Researcher: A lone tyrosine sits in a loop at this mostly helical site on the target, a pectinesterase inhibitor domain-containing protein.

The target sequence is: MQTQRVNTLALFLLLLLSPPRPAASMPPRDPLRSSCAKARYPTLCFQTLSNFSNLATKPLDLAQAAIKVSLARTRTLSVYFKTLNATSSRFGKRQRVAVSDCVEQISDSVTQLINTLNELQHLRAGTFQWQMSNAQTWTSAALTNGDTCLSGFNDGGATADGAKIKLEVKRRITDVAMLTSNALYLINRLGDDSVSGKPRTDFGN

The starting 74-residue minibinder is: NKERKRLEKEFKRVEKKYEKMFDDAFEAFERLSKGKPEEQVEKNKKKLNKTLDIIIESGLEQLKRIEKKIKALD

The two are predicted to dock like this:
């Protein structure tokens, strides 16, 4: 009657996967899979970006696409907290404060991800390093805002309803944080490739 | 009192246990889905979501029992 029983159940449910597909031929390499391979969440990276066209092979296009997906889901998260705040009469005082803080934190994240996308869409050779620093900073801040929001639910006391709300908030923040973390990885990779790559006719000074 | 503080500490410990199981389920999804066809990844994602629901429900059941004991000390 310990945590190992729940962990075993989770692994057992995942092991009920579909039968393996036959390996009839060597598939061509997938540039998107390669670009996502070192992301913190590689499967999510590939799944979320696979709906974009073959243009998703360019590093800048991938970073922009990842930010667009993160921004869209962060907007949905912002609506969730605004709705929760509007119905907050059902919560205790500490929970109402935590929800109100999340409204502010996630609204800031929306603004920061908009600013990030604008930088990536207007890169210029003379300001490239500064613009990449801004994009990295705003994307990191958006990620931190999610952690700050979730931490506000740590003071809920020993109530089952409070623990349920925290887990529901954690589920939603985790989904967005995984997308934003992958977007940050692709932004960082974009800056690294520009510095370490062989320049031909790129953003050279 | 001592018993209330002990039960509140146990509540927090159980809560953190289920939060870790939640995180472990996401990591297992990524590991089991790596390199799989998109159709199988979608099936794994559905199973992940079902697993998360089970973790939440099991956690709530345990936490409700501890909460009952705390309230009984009133």

Modeller: Every structure and binding effect here is computed, not measured. Substituted residues belong to the binder, and their contact partners to the target. Each round is compared with the parent, the best design so far.

Researcher: The starting design has no reliable placement, so its contacts are unknown. How does L52F, in helix 2, affect the favourability of binding?

Modeller: It is predicted to go down. The variant cannot be placed reliably either, so contacts offer no explanation.

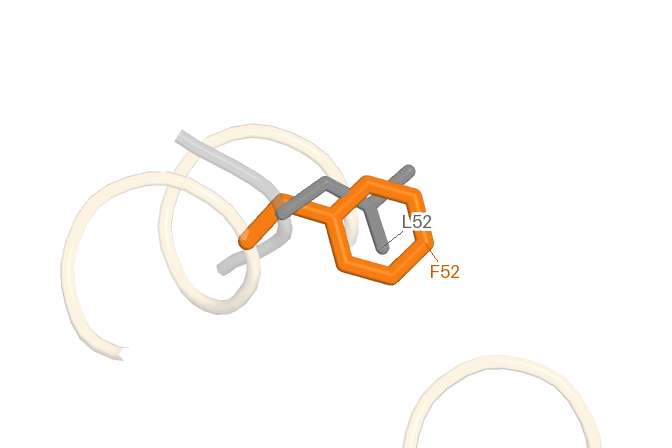
L52F is overlaid with the old side chain gray and the new orange; target residues, blue in other close-ups, are too distant to appear. Throughout, dashed lines are the polar contacts of just the one model drawn; some don't hold up in repeat predictions, and the text doesn't count them.

Researcher: Would D53E, next door, be a step backward?

Modeller: Yes, predicted binding worsens. Glutamate keeps the charge and adds length, but with placement still uncertain, the cause is unclear.

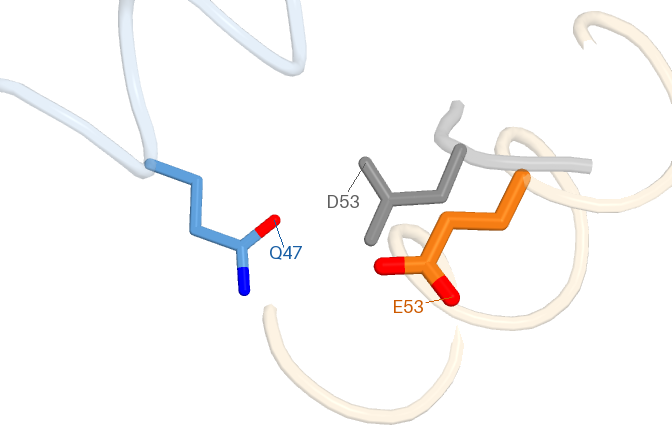
D53E is overlaid near target Q47.

Researcher: Do F29W in helix 1 and L60Y in helix 2 weaken the interaction?

Modeller: No, the modelled interaction tightens greatly, and this becomes the parent. W29 rests on target M178, while Y60 lies against A160, D161 and K164 and hydrogen-bonds to D161. The rings plausibly anchor separate patches, though neither can be credited alone.

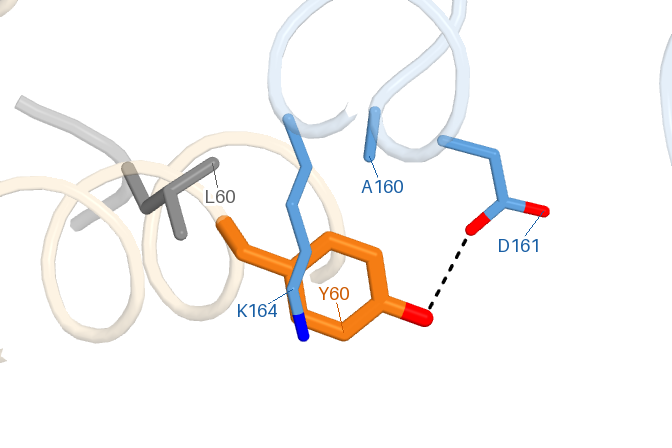
L60Y is shown with target A160, D161 and K164.

Researcher: In helix 1, F22 lies against target L167, K170 and R171. Does F22R weaken binding?

Modeller: Yes, sharply, in the prediction. The binder docks differently, with R22 hydrogen-bonding to S133 and T137. The original basic patch probably accepts a ring along its side-chain carbons but repels another positive charge.

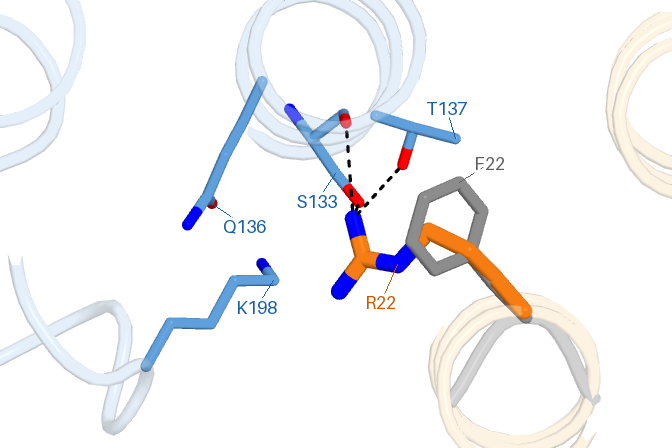
F22R is overlaid near target S133, Q136, T137 and K198.

Researcher: Y18 in helix 1 has no lasting contact, and E67 in helix 2 hydrogen-bonds to target A160's backbone. Do Y18W and E67N improve binding?

Modeller: No, the variant is predicted to bind worse. W18 meets A163, K164 and L167, and N67 bonds to the A158 and A160 backbones. The binder shifts, however, and its I56 loses E168, so the new contacts may compromise the fit elsewhere.

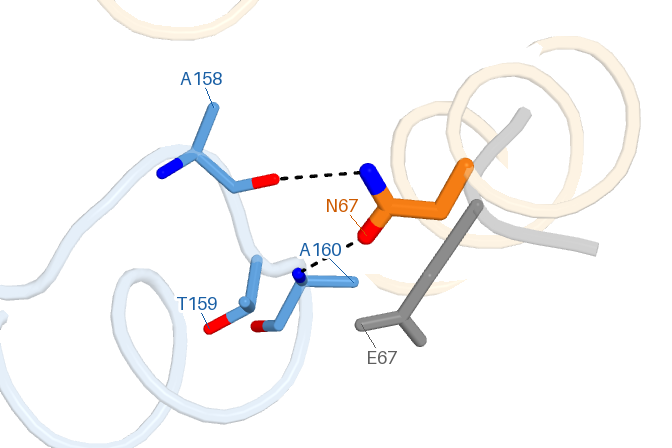
E67N is shown with target A158, T159 and A160.

Researcher: F26, in helix 1, touches target T174 and M178. How does F26V affect the favourability of binding?

Modeller: It drops in the model. The binder shifts and V26 meets target N51 and F52 instead. Valine is probably too short to fill the ring's place.

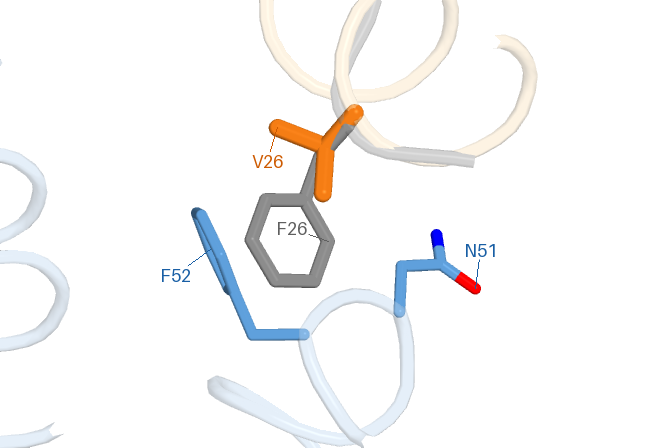
F26V is overlaid near target N51 and F52.

Researcher: Back to E67 and its bond to target A160: would E67L be a step backward?

Modeller: Yes, computed binding worsens. L67 touches T159 and A160, and binder F11 loses A160. Leucine's side chain cannot hydrogen-bond, which likely contributes.

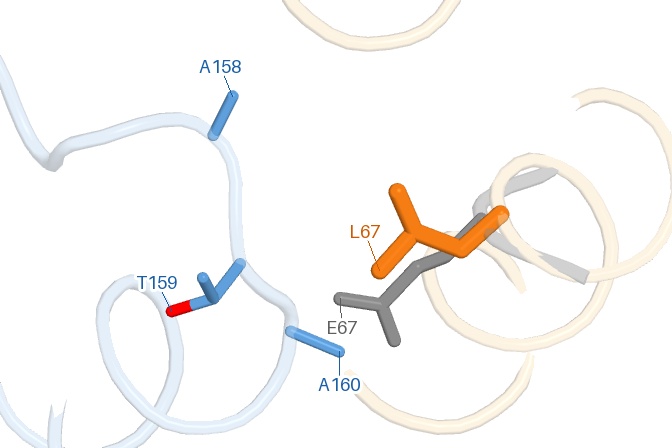
E67L is overlaid near target A158, T159 and A160.

Researcher: In helix 2, I56 contacts target K164, L167 and E168, and Y60 contacts A160, D161 and K164. Do I56V and Y60E weaken the interaction?

Modeller: Yes, the predicted loss is large. V56 misses E168. E60 forms a salt bridge with K164 while binder E57 loses its own, and E60 sits near acidic D161. Reduced packing and charge repulsion may both matter.

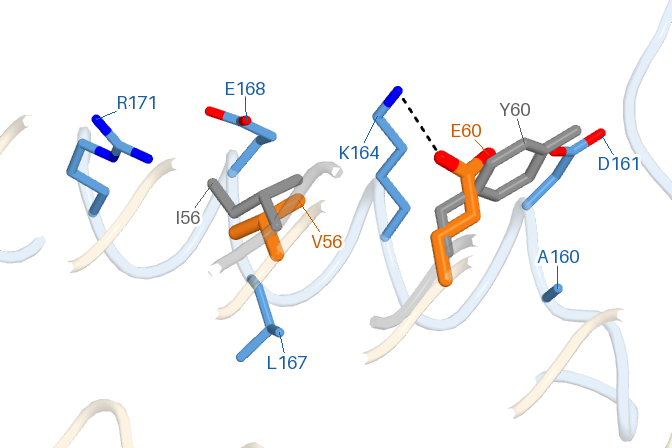
I56V and Y60E are shown with target D161, K164, L167 and E168.

Researcher: E15 in helix 1 touches target A163, and D53 forms a salt bridge with R171. Do E15L and D53G weaken binding?

Modeller: Yes, severely in the model, which no longer settles on a placement. Glycine removes the bridging charge and may loosen the helix, but E15L could share the blame.

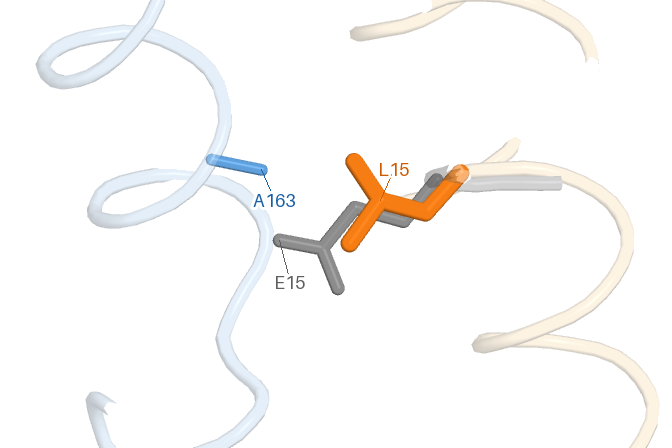
E15L is laid onto the parent's pose near target A163.

Researcher: V41, in helix 2, touches target T43. Does V41I make the binder bind better?

Modeller: No, predicted binding stays about the same, so the parent stands. I41 also reaches F46 and Q47, but binder E38 loses F46, suggesting an even trade.

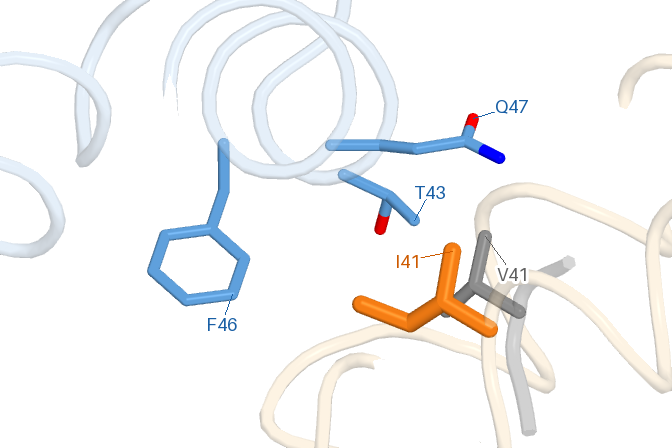
V41I is shown with target T43, F46 and Q47.

Researcher: K34, in the binder's loop, only grazes target T43. How does K34Y affect the favourability of binding?

Modeller: It goes up in the prediction, and K34Y is carried forward. Y34 rests on P42, with its backbone hydrogen-bonded to T43. Binder W29 gains T43, L44 and Q47, although K45 loses its salt bridge with target D175. Aromatic rings pack well against proline, which may secure this end.

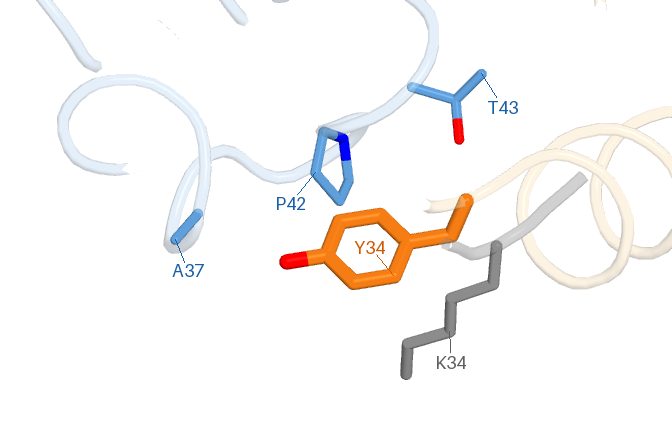
K34Y is shown with target A37, P42 and T43.

Researcher: Y34 now holds those contacts, while I70 in helix 2 just brushes target A158. Would Y34L with I70W be a step backward?

Modeller: Yes, modelled binding worsens. L34 keeps P42 but loses the backbone bond, and W70 finds no stable partner. Leucine may seat the loop less well, though its effect is not isolated.

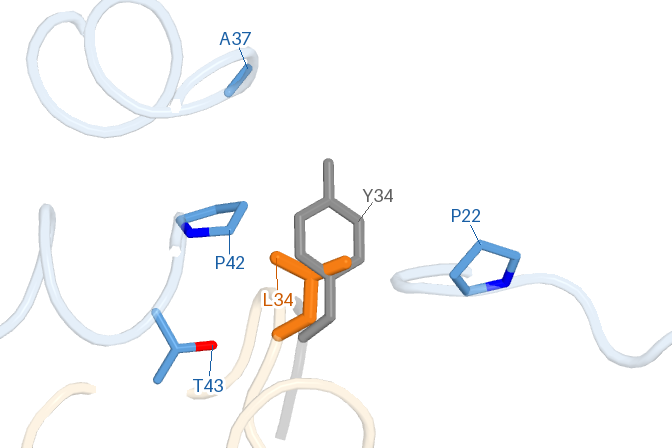
Y34L is shown with target P22, A37, P42 and T43.

Researcher: F11, in helix 1, lies against target A158, T159 and A160. Does F11Y weaken the interaction?

Modeller: Yes, it is expected to. Y11 hydrogen-bonds to the T159 and A160 backbones but stops packing against A160, and binder E15 loses A163. The new bonds may not repay the cost of stripping water from the hydroxyl.

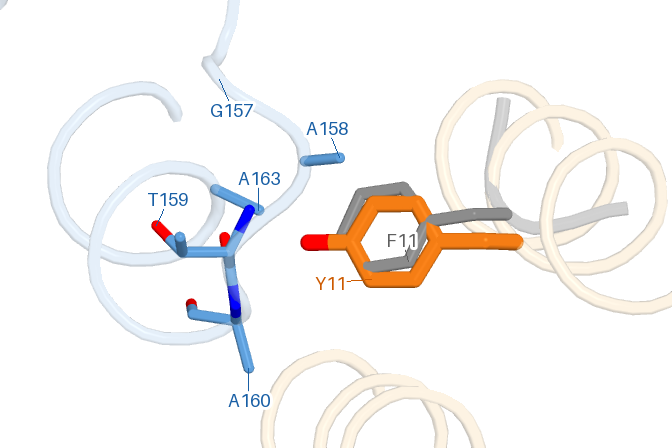
F11Y is shown with target A158, T159, A160 and A163.

Researcher: V41 touches target T43, and E67 touches T159 and bonds to A160. Do V41N and E67Y weaken binding?

Modeller: Yes, greatly, by the prediction. N41 moves to Q47, and Y67 lies on A158 and T159 without the hydrogen bond. Binder W29 loses T43, L44 and Q47. Disturbing both ends of the interface probably compounds the cost.

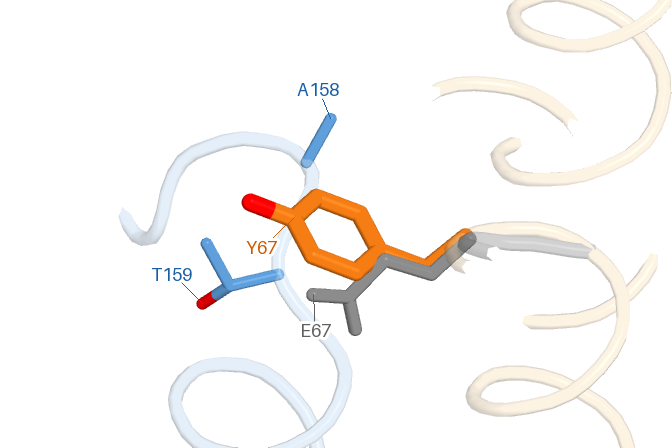
E67Y is overlaid near target A158 and T159.

Researcher: F11 covers target A158 through A160, and D23, also in helix 1, pairs with K170. Do F11M and D23L improve binding?

Modeller: No, computed binding is worse. M11 misses A160, and L23 touches K170 without a salt bridge. Either loss could outweigh the new bridge between binder E15 and target K166.

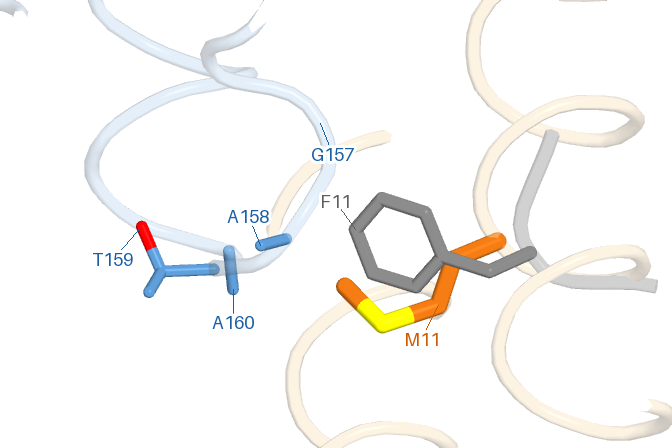
F11M is shown with target G157, A158, T159 and A160.

Researcher: E38, early in helix 2, scarcely reaches target S50 and N51. How does E38I affect the favourability of binding?

Modeller: It rises in the model, giving a new parent. I38 settles against F46, Q47 and S50, and binder F26 trades T174 for the target's loop tyrosine, Y41. A nonpolar side chain likely suits the surface around F46 better than a carboxylate.

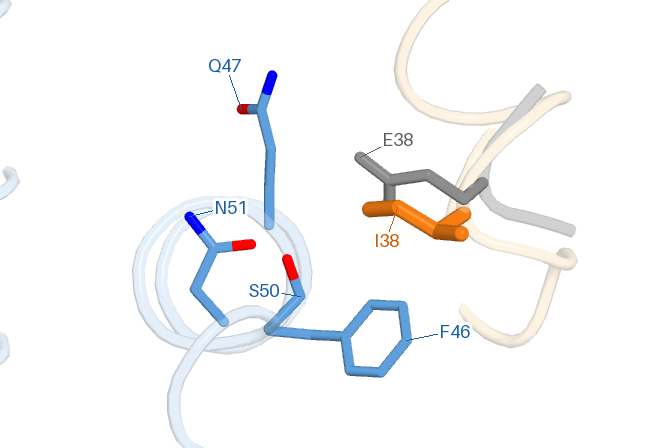
E38I is shown with target F46, Q47, S50 and N51.

Researcher: One turn along, E42 touches and hydrogen-bonds to target Q47. Would E42R be a step backward?

Modeller: No, the prediction is more like standing still, and E42 stays. R42 bonds to N51 instead, apparently an equivalent exchange.

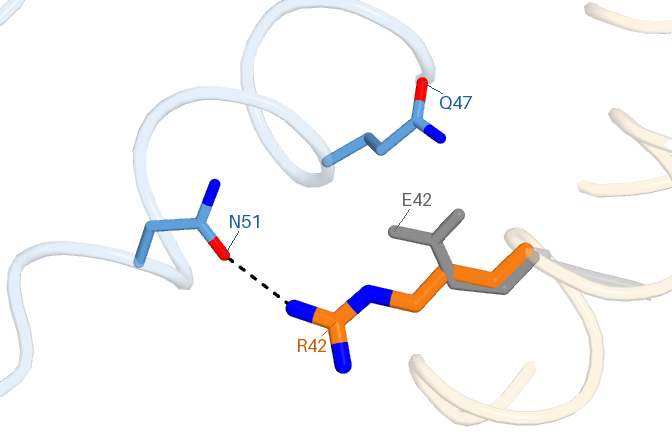
E42R is overlaid near target Q47 and N51.

Researcher: In helix 2, K45 hydrogen-bonds to target Q47, and I56 lies against K164, L167 and E168. Do K45S and I56R weaken the interaction?

Modeller: Yes, the modelled interaction weakens. S45 keeps the Q47 bond, and R56 gains a salt bridge with E168 but sits near positive K164 and R171. Repulsion may contribute, as may contacts lost by binder W29 and E30.

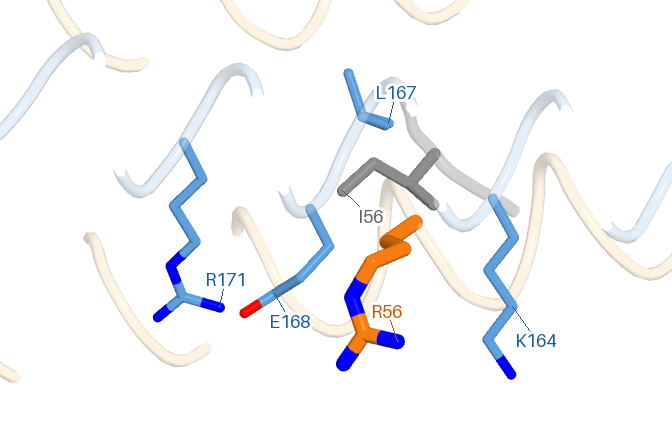
I56R is shown with target K164, L167, E168 and R171.

Researcher: Which design is best overall?

Modeller: The one carrying F29W, K34Y, E38I and L60Y. It has a confidently modelled interface and is predicted to bind far better than the start.

Its sequence is: NKERKRLEKEFKRVEKKYEKMFDDAFEAWERLSYGKPIEQVEKNKKKLNKTLDIIIESGYEQLKRIEKKIKALD

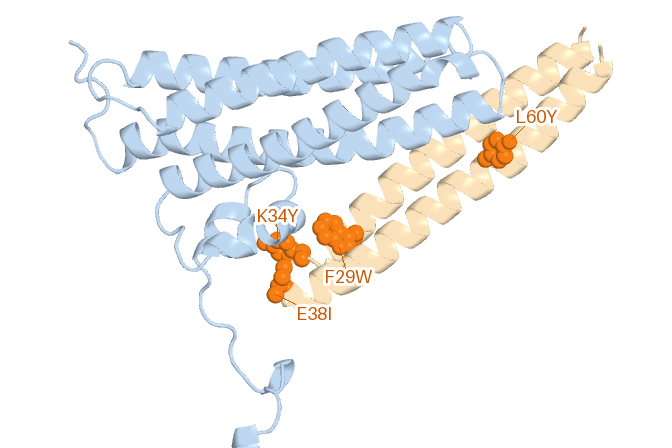
The whole complex shows the target in pale blue, the binder in pale orange and the substituted side chains as orange spheres.

Researcher: What does this target want from a binder?

Modeller: The predictions favour aromatic and nonpolar side chains along the whole interface. At one end, binder W29, Y34 and I38 cover the target's P42 to S50 stretch. In the middle, binder F22 lies on K170 and R171, and F26 on Y41 and M178. At the other end, binder F11 and Y60 meet the region around A160. The gain from W29 and Y60 is established only for the pair.

They also favour keeping well-placed acids: binder E67 at the A160 backbone and, less certainly, D23 and D53 opposite K170 and R171. Binder positions 41 and 42 tolerate isoleucine and arginine respectively. The predictions argue against arginine at 22, valine at 26, tyrosine at 11, phenylalanine at 52 and glutamate at 53. Paired substitutions also caution against placing a charge beside a like charge at 56 or 60.